An arginine at the edge of a largely nonpolar patch marked the site on the target, bacterial 6-carboxy-5,6,7,8-tetrahydropterin synthase. The binder was a 125-residue nanobody. All structures and outcomes below were predicted by computation, and none was tested experimentally.

Target sequence: MFEIYINHKFEAAHFLPGHKGKCANLHGHTWRVELTIRSESLNDGMVTDFIEVKEALNEVLPDHTLLNDIIPNPTAENLSVYFYKLLKERVSGLVKVIVWESANLGAAFFEG

Starting nanobody: QVQLQESGGGLVQPGGSLRLSCAASGFTLDLYPMSWVRQAPGEGREWVSYITGQVGKTYYADSVKGRFTIARDNVKNTLYLLMDSLKSDDTAVYYCARPRNPASKGYNLDGMAVWGQGTQVTVSS

Predicted starting complex, target first:
Amino acid sequence: MFEIYINHKFEAAHFLPGHKGKCANLHGHTWRVELTIRSESLNDGMVTDFIEVKEALNEVLPDHTLLNDIIPNPTAENLSVYFYKLLKERVSGLVKVIVWESANLGAAFFEG
Amino acid sequence: QVQLQESGGGLVQPGGSLRLSCAASGFTLDLYPMSWVRQAPGEGREWVSYITGQVGKTYYADSVKGRFTIARDNVKNTLYLLMDSLKSDDTAVYYCARPRNPASKGYNLDGMAVWGQGTQVTVSS
């Protein structure tokens, strides 16, 4: 069993509706989306072409956007579910998505 | 595989109504903005309406505003266009379309990656 990791950053703003603190105001992050892909076999020494996966990921990243236009409550957790559902159709062997809102703060979704 | 299939077109008299359907398969409809686009004989494609993903906000071209309604049934994974007060100028092949990037504006036709086969709407006396 092989496992590979691809990630990519994007810049986007969000706010969290109903919060009383700073998160209720429009603010931005450098987000990082990390994919975990598994395969039992290799093709030409690779699980898959990293360039193809990075292109698929880049095609769906909401760079320089307001995330509230895409999903109603854009927490890292909700974004991880959203990107997993979105990328599952594009990336064979996808098992997990992690969304980092900062270097130290992230949430992951995987099917258990 | 990702597919879109329109239905519900036909021949209708001026002032009449039709409901178009677009069945989506291979993806979850509310992950993307979804658009209706039409093409009259001998003309380019014209954006008609779109609905945003999970938020569900709707937008209309000026030529159809107040007469057409876009809607979505997430349980059936189906997009709709309710067309009222039809005019001869509405005669076209109607397509549903999905962009490649879910953050795209639905009026940006160059960003569309998946198209249905189209359904003919003819408004004639």

Numbering ran sequentially along each chain, not by an antibody scheme, and every replacement was in the binder. Initially, CDR1 lay against target Y82, K85, L86 and the arginine, R90. CDR2 covered target D69 to P72, while CDR3 met target E59 to P62 and reached L86 and R90. Each step was built on the reference, meaning the best design up to that point.

Step 1 combined Q54F, P102A and A103G, and the predicted effect on binding was unfavorable. The phenylalanine reached target Y82 as well as I71, but the smaller CDR3 residues gave up packing against target V60, L86 and P62. New backbone hydrogen bonds formed, while the bond from binder Y32 to target R90 was among those lost. Reduced nonpolar contact may have outweighed the gains, though no replacement was isolated.

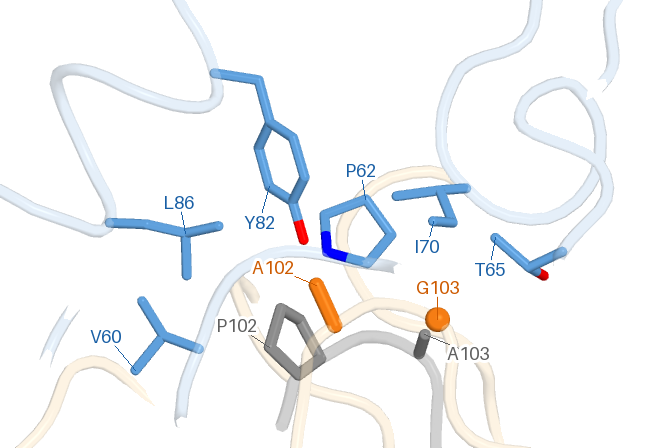
Binder P102A and A103G near target V60, P62, T65, Y82 and L86, with old side chains gray, new ones orange and target residues blue. Dashes in these pictures mark polar contacts in a single prediction; the discussion ignores those that don't recur across predictions.

In step 2, the L31T, V55T and R98Q variant was set against the reference, and its predicted binding was about the same. Both threonines largely preserved the earlier contacts, and the glutamine removed a positive charge beside target R90. Binder D30 gained a salt bridge to target K85, while binder Q54 left target I71. The replacements were not kept.

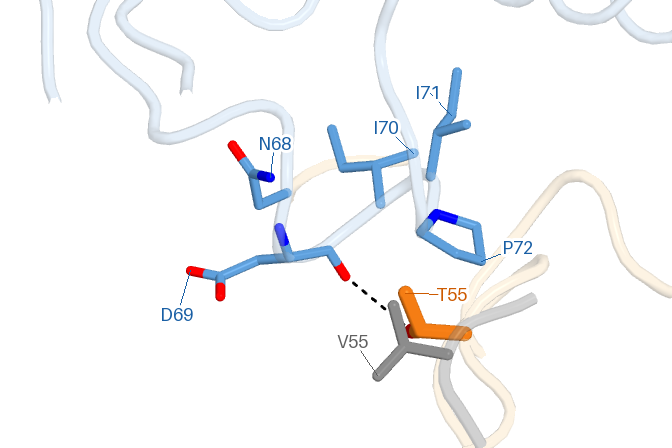
Binder V55T beside target N68 to P72.

Step 3 introduced F27L, Y32W and V55Y, and all told the variant was predicted to bind more weakly. It could not be placed reliably on the target. Binder Y32 had touched target L86 and R90, and binder V55 had rested on target D69 to P72, so larger rings may have fitted poorly at either place.

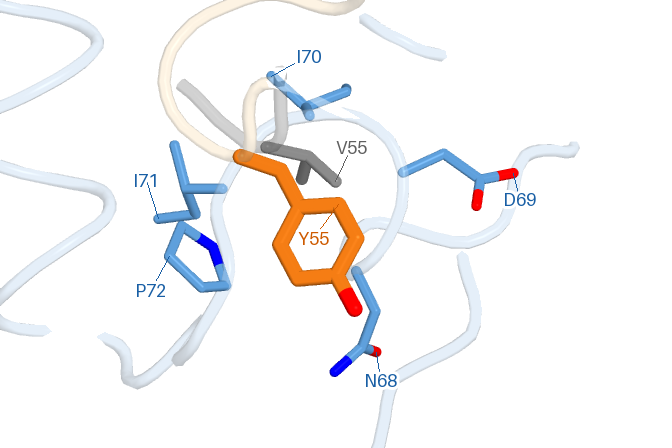
Binder V55Y with target N68 to P72.

For K57R in step 4, the computed effect on binding was essentially null, and the reference stood. The CDR2 lysine had made no lasting contact, and the arginine only grazed target D69, forming no salt bridge despite the opposite charges. Binder Q54 again lost contact with target I71.

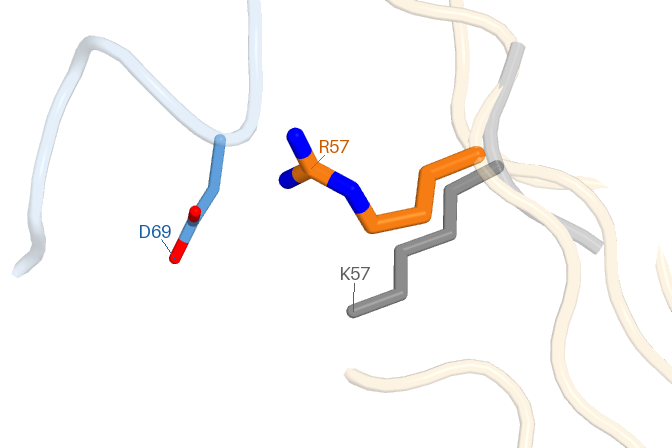
Binder K57R with target D69.

Compared with the reference, the L31K and Y32D variant of step 5 was far inferior in predicted binding. No dependable pose emerged. Both original CDR1 residues had lain against target L86, and burying charges on a leucine is costly. This may explain why the aspartate brought no evident benefit despite the nearby target R90.

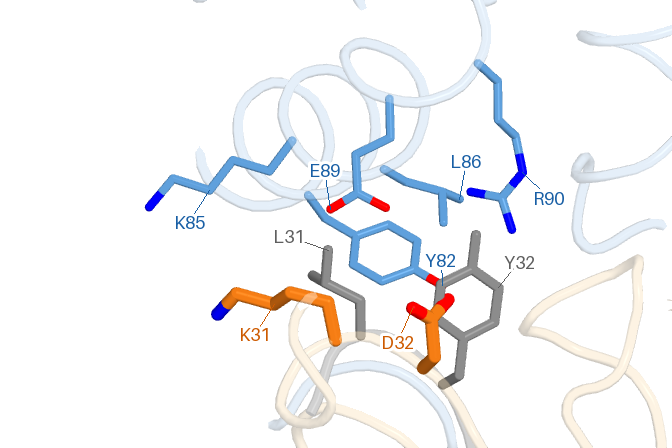
Binder L31K and Y32D with target Y82, K85, L86, E89 and R90.

Overall, V55R in step 6 was expected to weaken binding. The valine had fitted against target D69, I70, I71 and P72, whereas the arginine merely brushed target N68, D69 and I70. A long, charged side chain appeared ill suited to this mostly nonpolar stretch.

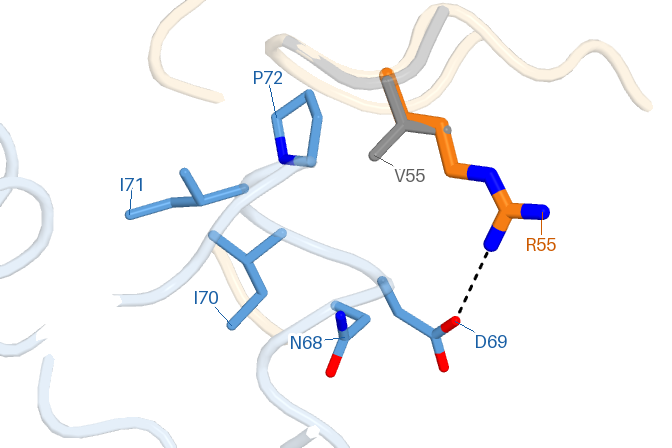
Binder V55R alongside target N68 to P72.

Step 7 brought together F27W, L31Y and R98G, with an unfavorable effect on modelled binding. The tyrosine still lay against target Y82, K85 and L86 but lacked the backbone hydrogen bond to Y82. Neither the tryptophan nor the glycine held a contact, and binder Q54 parted from target I71. The loss could not be assigned to one replacement.

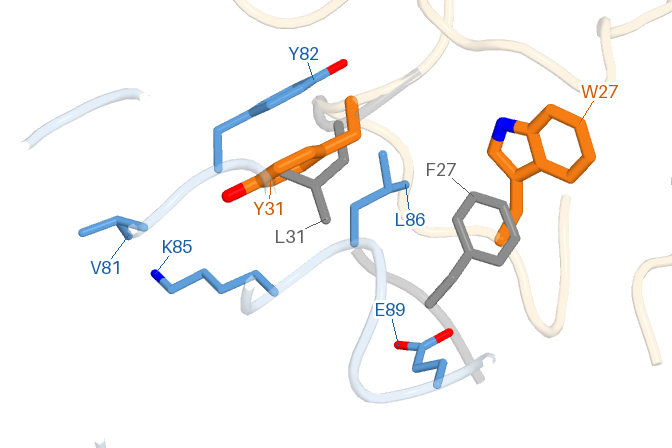
Binder L31Y and F27W with target V81, Y82, K85, L86 and E89.

When the step 8 variant, carrying L31Q, R100Y and N101Y, was set against the reference, its predicted binding was far inferior. Its position on the target was uncertain. Binder N101 had hydrogen bonded to the backbone of target E59 and L61, a role that a bulky ring would struggle to take over from a small amide. The other replacements may also have contributed.

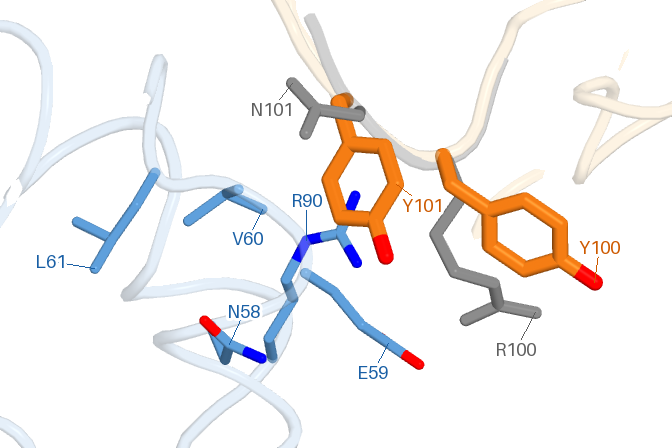
Binder N101Y and R100Y, laid onto the earlier design's pose, with target N58 to L61 and R90.

In step 9, L31W alone gave a variant predicted to bind more weakly. The leucine had nestled among target Y82, K85 and L86, but the tryptophan variant had no trustworthy placement. The large indole was probably more than this helix face could accommodate.

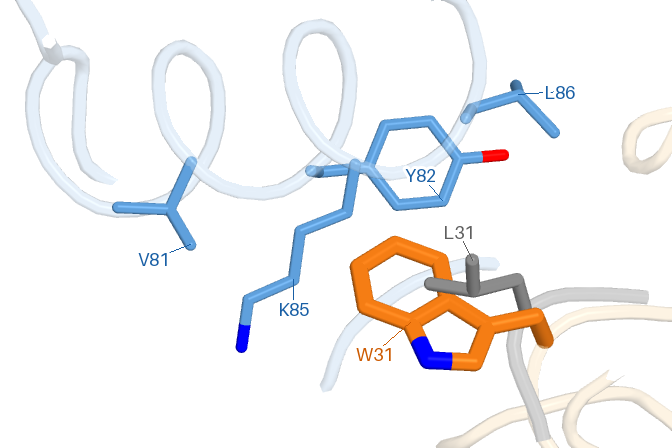
Binder L31W with target V81, Y82, K85 and L86.

The prediction for Q54L in step 10 gave its effect on binding as favorable. This CDR2 position shifted its contact from target I71 to Y82, where a nonpolar leucine plausibly suited the aromatic ring. Binder L31 lost its backbone hydrogen bond to that same tyrosine, suggesting that the bond was dispensable. The variant became the reference.

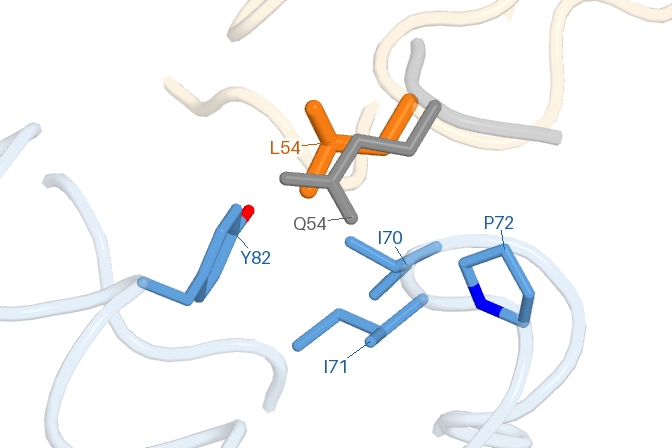
Binder Q54L with target I70, I71, P72 and Y82.

Against this reference, the P102A and K105R variant of step 11 was inferior in computed binding. The arginine formed a salt bridge with target D69, which the lysine had scarcely reached. The alanine kept contact with target L86 and bonded to the backbone of target E59, but no longer covered V60. Binder R100 and N101 also lost hydrogen bonds to target R90 and E59, respectively. The rigid proline may have been holding this part of CDR3 in shape.

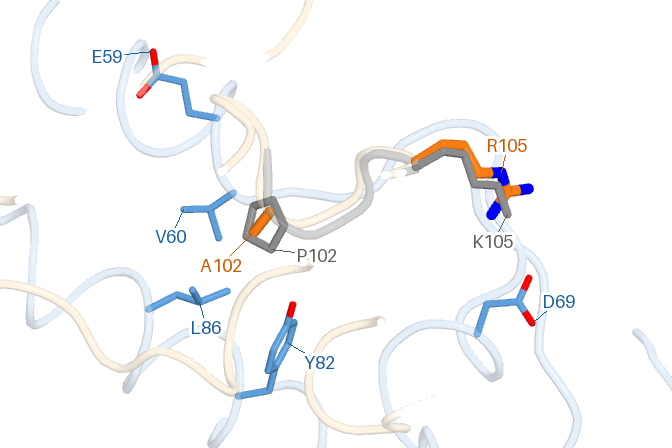
Binder P102A and K105R with target E59, V60, D69, Y82 and L86.

Step 12 tested L31Y by itself, and on balance the variant was predicted to bind more weakly. The tyrosine added target Y82 to the leucine's contacts with K85 and L86, and binder A103 gained contact with target I70. These additions did not explain the decline, although it agreed with the earlier results for aromatic residues here.

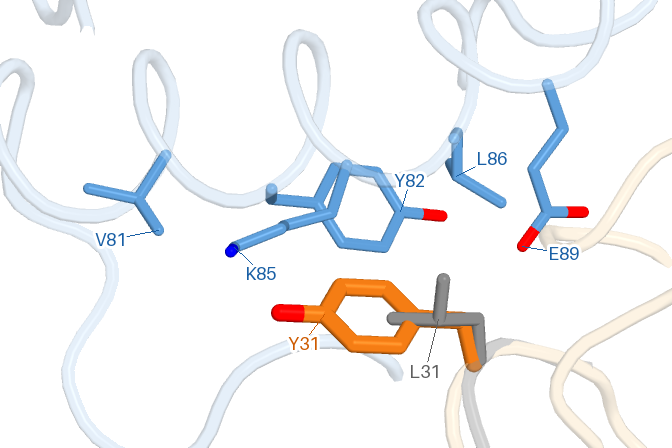
Binder L31Y with target V81, Y82, K85, L86 and E89.

For D30E and G111K in step 13, the modelled effect on binding was favorable. Neither position, in CDR1 and CDR3 respectively, touched the target consistently before or after, so the contacts offered no explanation. Both replacements passed into the reference.

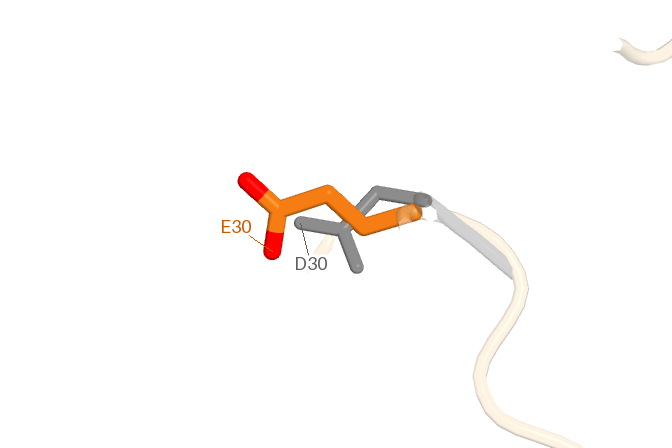
Binder D30E, with no target residue close enough to be drawn.

Step 14 set a variant with T58I, R100E and Y107H against the reference, and its predicted binding was superior. Binder position 100 exchanged a salt bridge with target E59 for one with target R90, keeping its backbone hydrogen bond to R90 and still lying against E59 despite their like charges. Binder L31 also regained contact with target Y82. Pairing with the target arginine was a plausible cause, but the other replacements, although out of contact, could not be excluded. All three were carried forward.

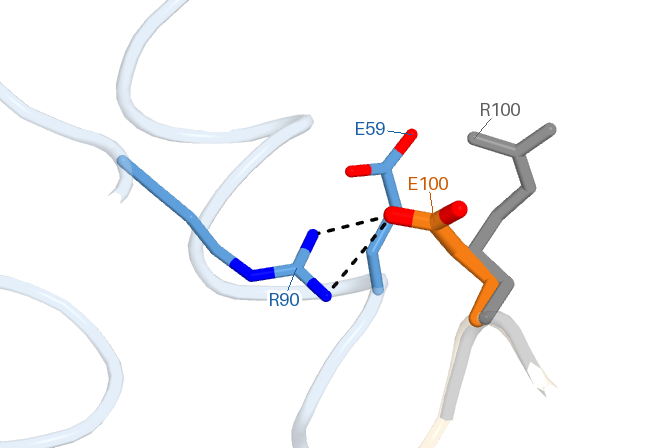
Binder R100E with target E59 and R90.

All told, V55T in step 15 was predicted to leave binding about unchanged, and it was not retained. The threonine kept the valine's packing against target I70, I71 and P72 and hydrogen bonded to the backbone of target D69. The two side chains share a branched shape, and the new bond may only have repaid the cost of burying a hydroxyl.

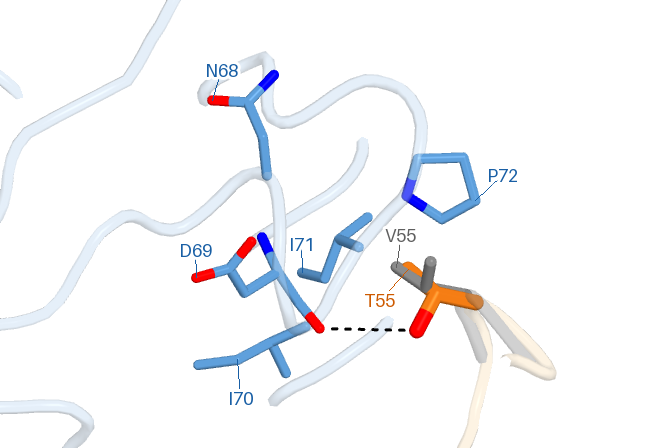
Binder V55T next to target N68 to P72.

The computed effect of P102K on binding, in step 16, was strongly unfavorable. The proline had sat against target V60 and L86, and the lysine variant found no reliable binding position. A flexible, charged residue probably both loosened the loop and mismatched those nonpolar partners.

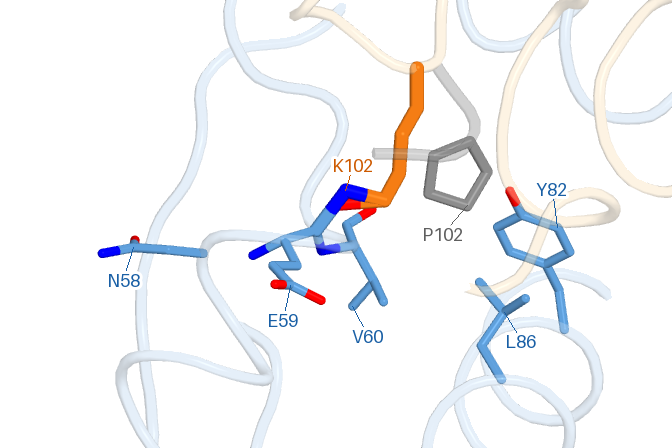
Binder P102K with target N58, E59, V60, Y82 and L86.

Relative to the reference, the V55I and A103Y variant of step 17 was far inferior in predicted binding. The isoleucine reproduced the valine's contacts. The tyrosine kept the alanine's contacts with target P62 and I70 and added hydrogen bonds to target Y82 and the V60 backbone. However, binder N101 lost its bonds to the backbone of target E59 and L61, along with its contact with V60. The ring may have displaced its neighbor, although neither replacement was tested alone.

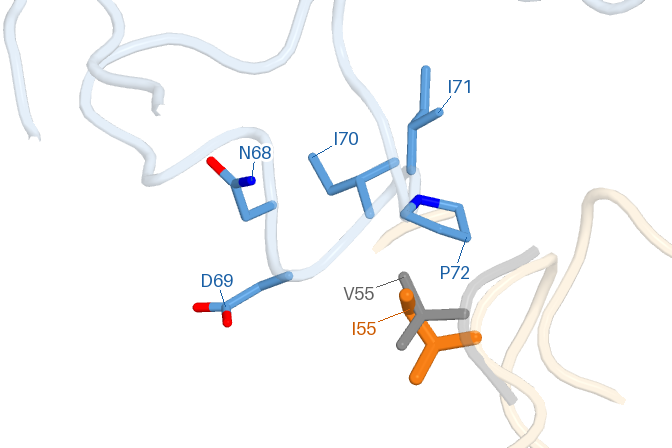
Binder V55I with target N68 to P72.

Taken together, T28V and Y32A in step 18 were expected to weaken binding greatly. The threonine had hydrogen bonded to target E89 through both side chain and backbone, whereas the valine hardly reached it. The alanine lost the tyrosine's contact with target L86 and its hydrogen bond to R90, and binder E100 lost its backbone bond to that arginine. Either replacement, or both, could have been responsible.

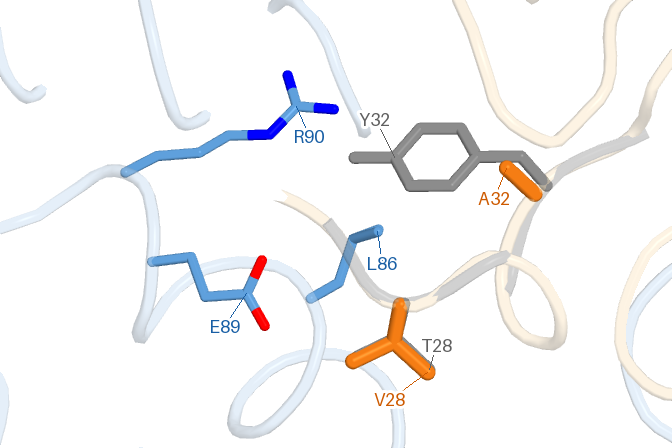
Binder Y32A and T28V with target L86, E89 and R90.

Step 19 combined V55E, E100R and H107D, and the predicted effect on binding was strongly unfavorable. The glutamate only skimmed the stretch that the valine had covered, perhaps repelled by target D69. The restored arginine touched target E59 but made neither the salt bridge nor the backbone hydrogen bond to target R90. Binder position 107 remained out of contact, and the individual contributions were unresolved.

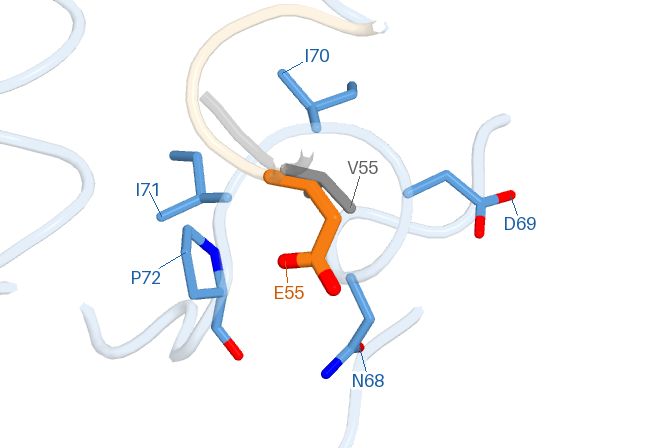
Binder V55E with target N68 to P72.

The best design overall was that of step 14, carrying D30E, Q54L, T58I, R100E, Y107H and G111K. It was predicted to bind far better than the starting nanobody, and its interface was modelled with confidence.

Final nanobody: QVQLQESGGGLVQPGGSLRLSCAASGFTLELYPMSWVRQAPGEGREWVSYITGLVGKIYYADSVKGRFTIARDNVKNTLYLLMDSLKSDDTAVYYCARPENPASKGHNLDKMAVWGQGTQVTVSS

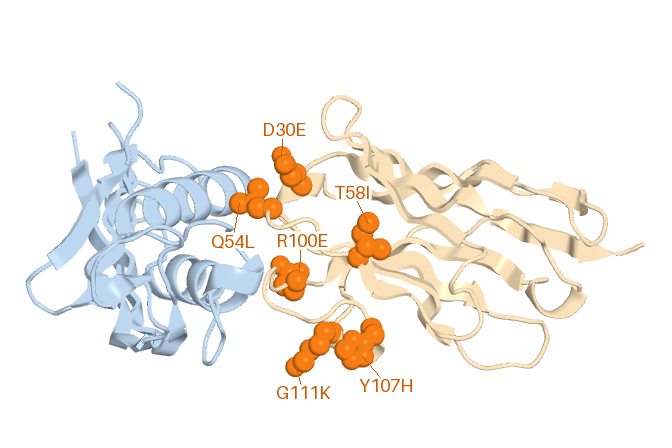
The whole final complex, with the target pale blue, the binder pale orange and side chains that differ from the start as orange spheres.

For this target, the predictions favored moderately sized nonpolar side chains on the nonpolar patch. These were binder L31 against target Y82, K85 and L86, binder L54 against target Y82, and binder P102 against target V60 and L86, with the small binder A103 beside target P62 and I70. Binder position 55 suited a compact branched residue, valine or threonine, over target D69 to P72.

Around that patch, the favored design made polar contacts from binder T28 to target E89, from binder Y32 and E100 to target R90, and from binder N101 to the backbone of target E59 and L61. Support for these, and for A103, came only from combined replacements. The predictions disfavored aromatic rings at binder position 31, charged residues at 55, loss of the proline at 102, and combinations that stripped the hydrogen bonds of binder T28, Y32 or N101, even when new contacts formed elsewhere.